Our target is a DUF192 domain-containing protein from a Clostridiales bacterium, and what we have here may be just one domain of it.

Target sequence: MNIPREPLARALTENDEVLFNRVIIAHSFWQKLFGLLPYPPLQPGEAMLLPYTRRVHTFGMRFHIDVGYLDKEGRLLYVETLPPQRLGSFLRAAAHVLEAPKGSLENLPPRSRILFAPLQGETTPRETKSQTGSGVASR

The site combines a largely hydrophobic helical stretch, including Phe29, Trp30, Leu33 and Phe34, with loops carrying Leu37, Arg54, Arg55, His57, Phe59 and Leu87. Against it we place a helical minibinder of 92 residues.

Starting design: MDEEFLEAFRKFRNNLAEFFKKEYDLSDKKTREKAESLLRLVDEIAKEDLRAYRRAKKRGDKKKMREIIAAYSEESGEGKTLRKIIARILGR

The predicted pose of the binder on its target:
Amino acid sequence: MNIPREPLARALTENDEVLFNRVIIAHSFWQKLFGLLPYPPLQPGEAMLLPYTRRVHTFGMRFHIDVGYLDKEGRLLYVETLPPQRLGSFLRAAAHVLEAPKGSLENLPPRSRILFAPLQGETTPRETKSQTGSGVASR
Amino acid sequence: MDEEFLEAFRKFRNNLAEFFKKEYDLSDKKTREKAESLLRLVDEIAKEDLRAYRRAKKRGDKKKMREIIAAYSEESGEGKTLRKIIARILGR
């Protein structure tokens, strides 16, 4: 699966349907450790992708979230809803984890492939203006 | 050599453990258990980072090696955010 190097992306089906229009990509140790805690509660259409991660946690959270476990090709292996104050499941076959609003992953067919594309040219008013292309401007 | 990664992580890990001791009452069992769980998660994430660092080293990808180590640097600027989030997890 191709993981965007940008901080933000969209999640799409194989049919180019938008699953999530704003996905935070956790590229750093800090983002993976803290997960959703530094951010406001996810709104419908928002999610967080933790690349190269097999486990997540909900310590310090006050909401349930849906957790999707993806294989190396972005296929949805397993979905669970995590209550606050828990460690998520550990799946050896998982390569990436997607955190989403409660209920947002429940209607996906088994083994659905989820693709991620950068938010090219789009301004994200709530995020820091850290230059969406700063690390990739020379591409 | 993995010494650059291990030295950076060890310094970061020690500073985090000292921060817990300084800022929180670890005689309280619930606070202590959460702090210990967080340190365990830090260690688990660092193991994945070490694997990524070793792969980057084999490929000669020095940019990736520096990016991985930078997370454990005091220069990351995450200190204020770290304190707020730790308080959310442990404080209350």

The binder meets the site mainly through its second and fifth helices, with help from its Phe12 and a loop carrying Ala71 and Tyr72. Every structure and binding effect here is computed, and none is measured. Each mutant is built on the best design so far, which we call the working design, and is compared with it. Mutations always refer to the binder.

## Mutant 1: A52Q

The A52Q substitution is predicted to enhance affinity for the target. Alanine at this spot on the second helix has no lasting contact, whereas glutamine reaches the target's Tyr52. The binder's Glu44 also settles against the target's Arg55 and Phe90. The longer side chain probably helps by extending the interface to an aromatic ring. We carry A52Q forward.

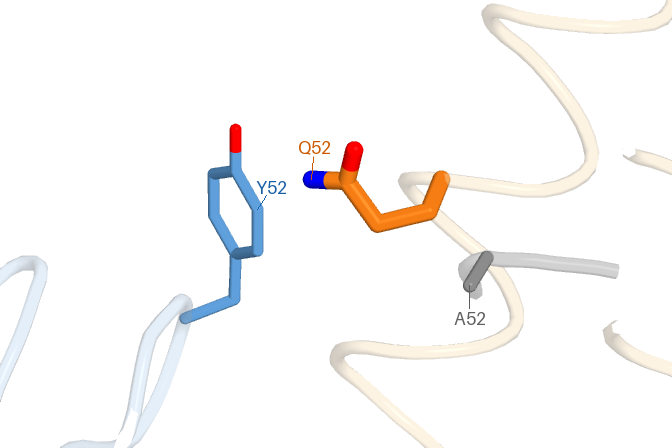
A52Q beside the target's Tyr52, with the old side chain in gray, the new one in orange and target residues in blue. Only one of the repeated predictions is pictured each time, with dashes for its possible hydrogen bonds; a bond that most other predictions lack is treated as absent in the text.

## Mutant 2: E48R

Model output for E48R: severely impaired binding. One turn back along the helix, the binder's Glu48 lies against the target's Tyr52 and forms a salt bridge with its Arg54. With arginine, no reliable bound arrangement emerges. The likely reason is that an attraction has become a repulsion between positive charges. We keep Glu48.

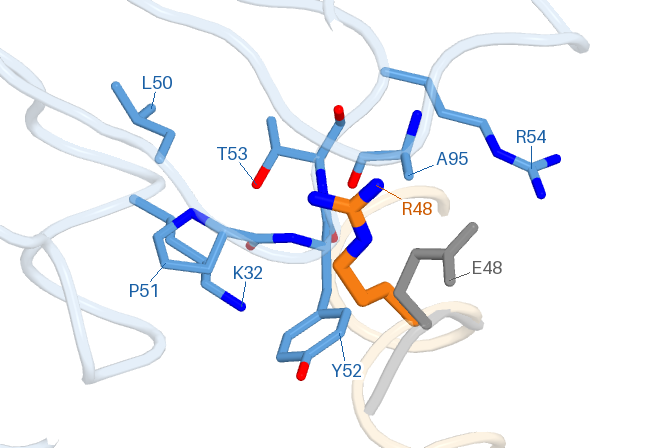
E48R laid onto the earlier design's pose, near target residues including Lys32, Tyr52 and Arg54.

## Mutant 3: I45V

The modelled interface after I45V is plausibly much less stable. The binder's Ile45, also on the second helix, nestles among the target's Phe29, Lys32 and Leu33. Valine is just one carbon smaller, yet the complex can no longer be placed with confidence. This patch may need the full reach of isoleucine, which stays.

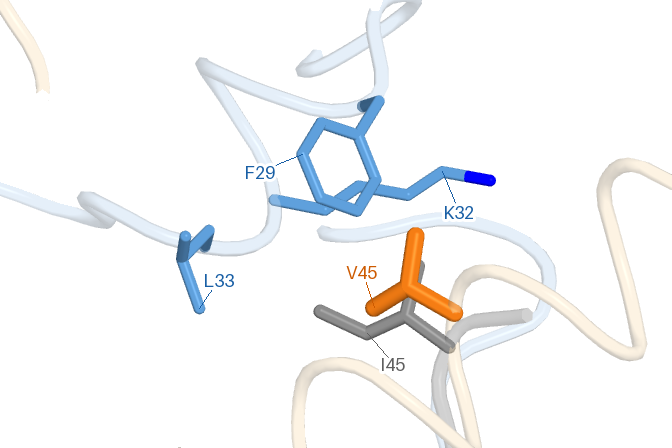
I45V with the target's Phe29, Lys32 and Leu33.

## Mutant 4: E44W

On this prediction, E44W would make binding far weaker. Next door on the helix, the binder's Glu44 pairs with the charge of the target's Arg55 and touches its Phe90. Tryptophan leaves the binding arrangement uncertain. It cannot make that salt bridge, and its rigid ring may not fit. Glu44 remains.

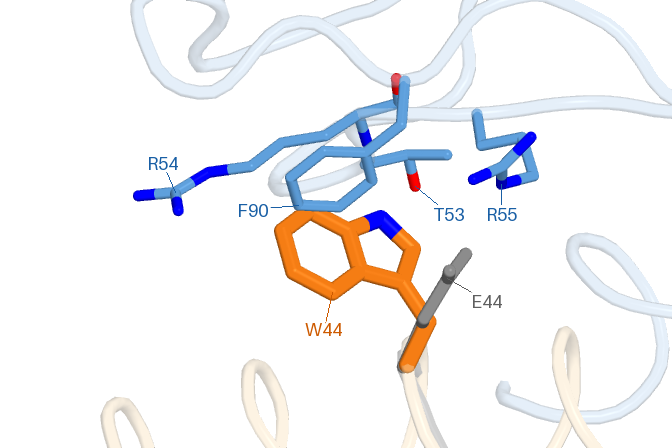
E44W laid onto the earlier design's pose, near the target's Arg54, Arg55 and Phe90.

## Mutant 5: S37F and I45M

Together, S37F and I45M are predicted to reduce affinity sharply. On the binder's second helix, Ser37 rests against the target's Phe59, and Ile45 fills the patch we just visited. The double mutant finds no dependable placement. Phenylalanine could crowd the loop, or flexible methionine could fit less snugly than isoleucine, but we cannot separate the two. Neither is kept.

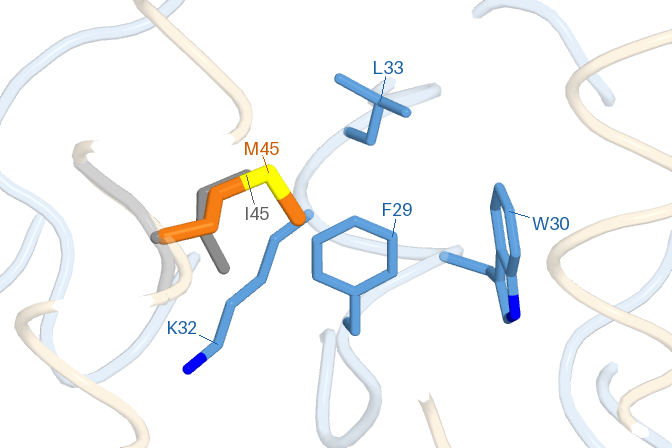
I45M laid onto the earlier design's pose, with the target's Phe29, Trp30, Lys32 and Leu33.

## Mutant 6: T81W

For T81W, the model gives impaired binding. Thr81, on the binder's fifth helix, has no steady partner. Tryptophan reaches the target's Trp30, Phe34 and Pro38, and the binder's Ile86 and Ile89 also meet Phe34.

But the whole binder shifts. Its Glu44 lets go of the target's Arg55, its Lys34 comes off the target's Phe59, and its Lys64 approaches the like charge of the target's Arg5. The new packing apparently costs more elsewhere than it gains locally, so we keep threonine.

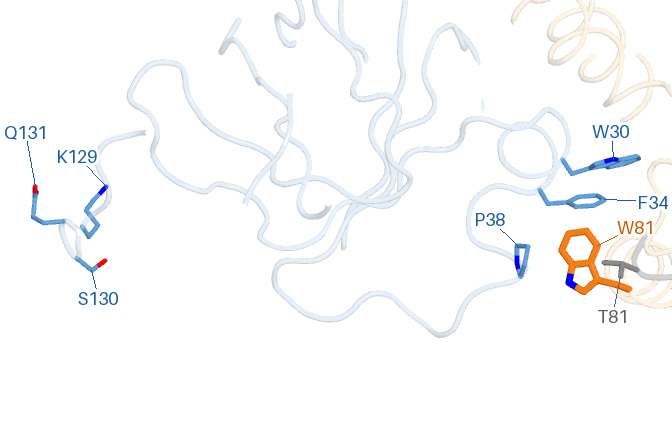
T81W with target residues including Trp30, Phe34 and Pro38.

## Mutant 7: Q52F

After Q52F, the predicted interface is plausibly less stable. Phenylalanine lies against the target's Tyr52, as glutamine does, while the binder's Glu44 loses touch with the target's Phe90. The contacts explain little here, though a polar, flexible side chain may suit this edge better than a rigid ring. Gln52 stays.

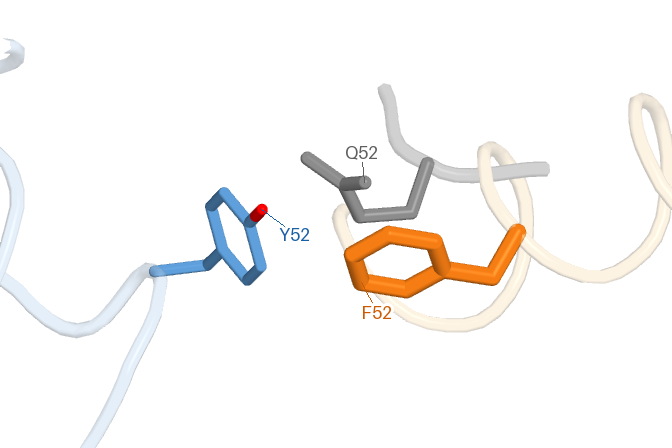
Q52F beside the target's Tyr52.

## Mutant 8: A71L and T81R

By this prediction, A71L with T81R would weaken binding greatly. The binder's loop residue Ala71 sits against the target's Phe29, while its Thr81 has no regular contact. With both replaced, the model cannot settle on a complex. Either larger side chain might disturb the fit around the target's helix, and we cannot say which. We drop both.

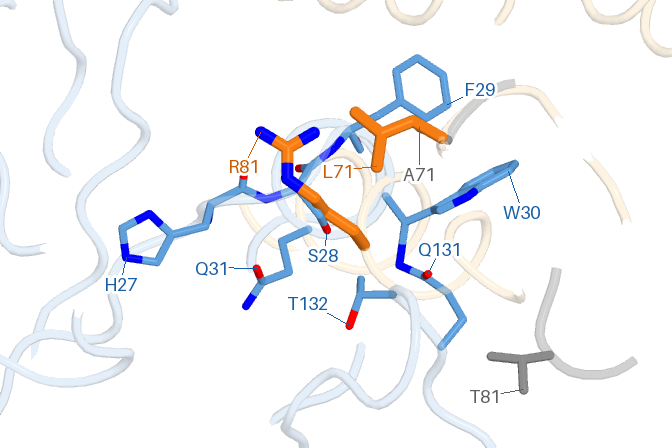
A71L and T81R laid onto the earlier design's pose, near target residues including Phe29, Trp30 and Gln31.

## Mutant 9: L82A

The L82A substitution is expected to enhance affinity substantially. Leu82, on the binder's fifth helix, contacts the target's Trp30 and Phe34, and alanine still touches both. The binder's Ile86 and Ile89 now reach Phe34 too, although its Glu44 loses some packing against the target's Arg55. Perhaps leucine's branched tip sits awkwardly against these rings, and removing it lets the helix settle. L82A joins the working design.

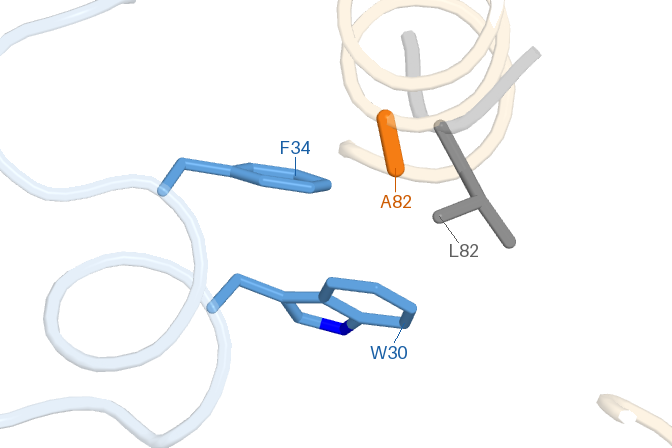
L82A with the target's Trp30 and Phe34.

## Mutant 10: E48L

Model output for E48L: impaired binding. Leucine touches the target's Tyr52, Thr53 and Arg54, but it cannot replace glutamate's salt bridge to Arg54. The binder's Glu44 also loses its bridge to the target's Arg55 and its contact with Phe90. Taken with E48R, this suggests that the negative charge matters more than added hydrophobic contact. We retain Glu48.

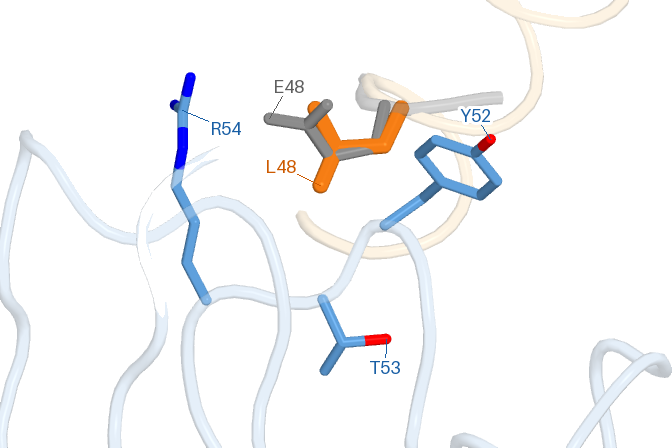
E48L with the target's Tyr52, Thr53 and Arg54.

## Mutant 11: K34M and E78F

With K34M and E78F, the computed interface is plausibly less stable. Lys34, on the binder's second helix, leans on the target's Phe59 and hydrogen-bonds to its Gln85. Methionine preserves only the packing. On the fourth helix, phenylalanine merely grazes the target's Trp30, just as Glu78 does.

Elsewhere, the binder's Arg88 gains a hydrogen bond to the target's Gly60 backbone, and its Glu44 leaves the target's Phe90. Losing the Gln85 bond may hurt, but neither mutation is tested alone. Neither goes forward.

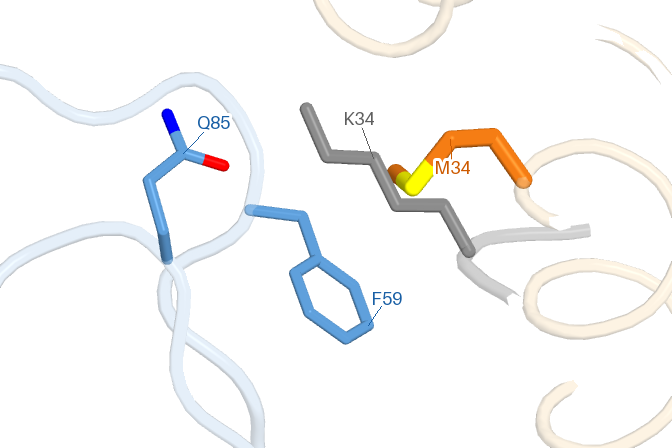
K34M with the target's Phe59 and Gln85.

## Mutant 12: R88V

On this prediction, R88V would make binding weaker. Arg88, on the binder's fifth helix, lies along the target's Leu37 and hydrogen-bonds to its backbone. Valine is short, has no side-chain donor, and only brushes the target's Gly60. A new contact between the binder's Ser37 and the target's Leu87 apparently does not compensate. We keep arginine.

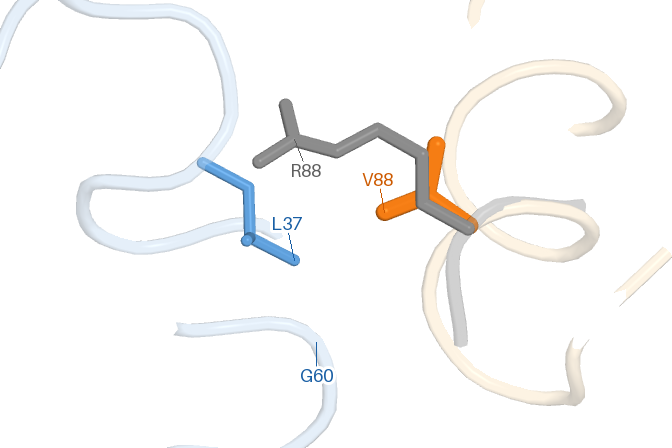
R88V with the target's Leu37 and Gly60.

## Mutant 13: A82R

The A82R substitution is predicted to be roughly neutral for affinity. Like alanine, arginine touches the target's Trp30 and Phe34. The binder's Leu38 gains contact with the target's Leu33, and its Ile89 with the target's His57. So size alone is unlikely to explain leucine's poorer showing here. Arginine's slender chain may bend where a branched one cannot. With no clear gain, Ala82 stays.

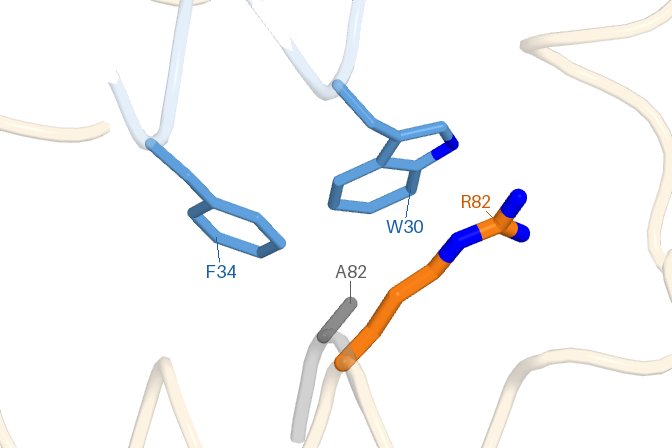
A82R with the target's Trp30 and Phe34.

## Mutant 14: G77I

For G77I, the model gives improved binding. Gly77, on the binder's fourth helix, has no stable contact, and isoleucine only skims the target's Trp30. However, the neighboring Ser76 now rests against Trp30 and hydrogen-bonds to it. The binder's Arg88 also bonds to the target's Gly60 backbone, while its Ile89 leaves the target's Phe34. The benefit may be indirect, since replacing a flexible glycine could steady the helix and position Ser76. We adopt G77I.

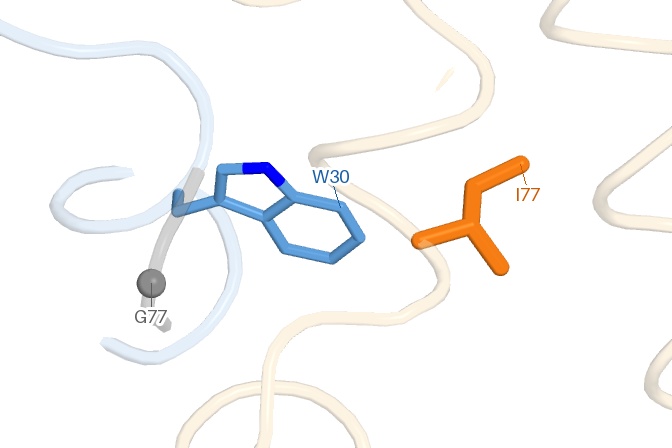
G77I beside the target's Trp30, with the old binder laid onto the new pose.

## Mutant 15: R59K

The modelled interface after R59K is plausibly about as stable as before. At this point on the binder's second helix, neither arginine nor lysine engages the target consistently. The positive charge is conserved as well, so little change makes sense. We leave Arg59 in place.

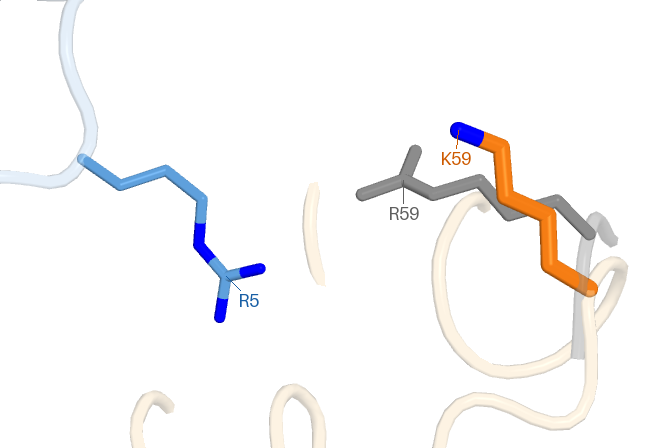
R59K with the target's Arg5.

## Mutant 16: A71D and I85N

By this prediction, A71D with I85N would make binding stronger. In the binder's loop, Ala71 touches the target's Phe29. Aspartate contacts both Phe29 and Trp30 and hydrogen-bonds to their backbone. Exposed amide groups near the start of a helix are natural partners for a carboxylate.

On the fifth helix, Asn85 keeps isoleucine's contacts with the target's Phe34 and Pro38 but gives up Leu37. The binder's Ile89 returns to Phe34 as its Ala82 leaves it, and its Arg88 loses the bond to the target's Gly60. Aspartate's hydrogen bonding is an attractive explanation, but the credit belongs to the pair. We carry both forward.

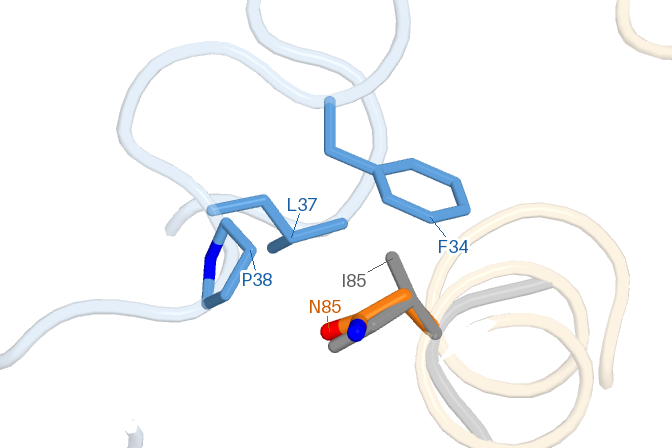
I85N with the target's Phe34, Leu37 and Pro38.

## Mutant 17: S37G

The S37G substitution is expected to leave affinity about the same. Serine rests on the target's Phe59, whereas glycine makes only glancing contact with Phe59 and Leu87. The binder's Leu38 picks up Phe59 and its Glu44 packs against the target's Arg55, while its Asp71 loses the hydrogen bond to the target's Trp30. These changes seem to balance, and we keep Ser37.

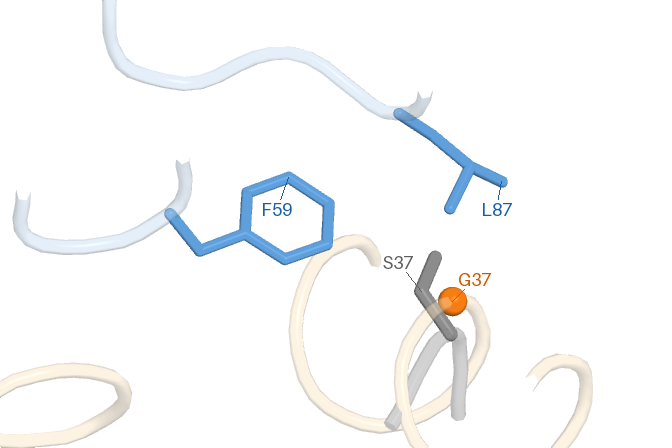
S37G with the target's Phe59 and Leu87.

## Mutant 18: R51K and E75G

Model output for R51K with E75G: essentially unaltered binding. Arg51, on the binder's second helix, sits close to the target's Arg54, and lysine preserves that meeting of like charges. On the fourth helix, neither Glu75 nor glycine has a steady target partner. The binder's Asp71 loses its hydrogen bond to the target's Trp30, with no evident net cost. Neither mutation is retained.

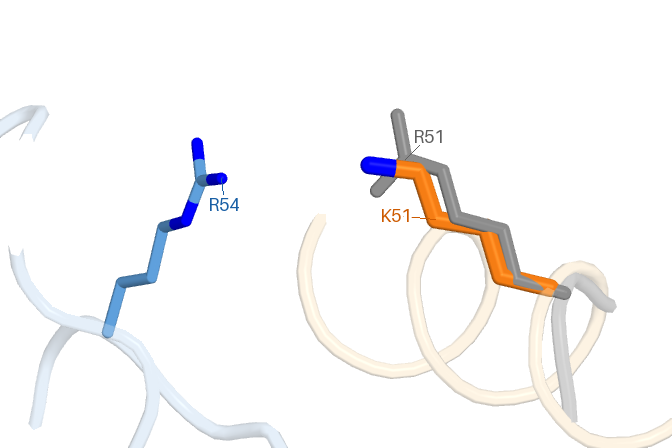
R51K beside the target's Arg54.

## What the target wants

The best design overall is mutant 16, which carries A52Q, A71D, G77I, L82A and I85N. It is predicted to bind far better than the starting design, and its interface is modelled with confidence.

Final design: MDEEFLEAFRKFRNNLAEFFKKEYDLSDKKTREKAESLLRLVDEIAKEDLRQYRRAKKRGDKKKMREIIADYSEESIEGKTARKNIARILGR

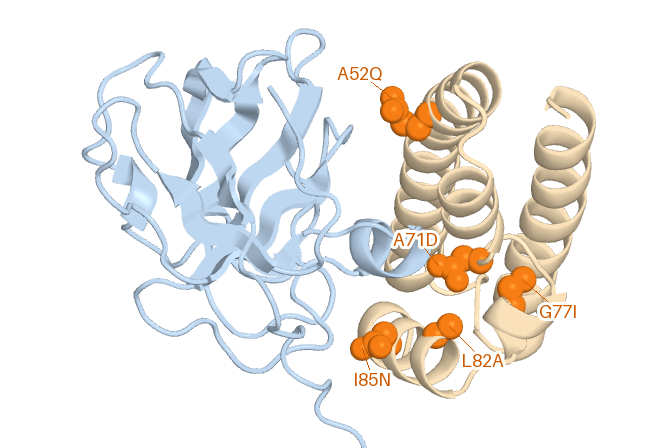
The final complex, with the target in pale blue, the binder in pale orange and the side chains that differ from the start as orange spheres.

At the target's hydrophobic helix, the predictions favor a close fit. The binder's Ile45 is preferred over valine, with Phe12, Val42 and Tyr72 also covering the target's Phe29, and Ile86 and Ile89 covering its Phe34. Position 82 does better with alanine or arginine than with leucine, and position 77 with isoleucine than with glycine. The binder's Ser76 and Asp71 add hydrogen bonds around the target's Trp30, though Asp71 is supported only in combination with Asn85.

Along the target's loops, the predictions favor complementary charges and hydrogen bonds. That means glutamates at binder positions 44 and 48 for the target's Arg55 and Arg54, glutamine at 52 against its Tyr52, and a long donor such as Arg88 for its Leu37 backbone. The binder's Asp49 pairs with the target's Lys32, and its Lys34 bonds to the target's Gln85, though neither is tested alone.

Finally, the predictions argue against removing either glutamate's charge, shortening Ile45 or Arg88, and placing phenylalanine at 52 or tryptophan at 81. On this target, extra hydrophobic contact appears to be a poor trade when it displaces the polar interactions already there.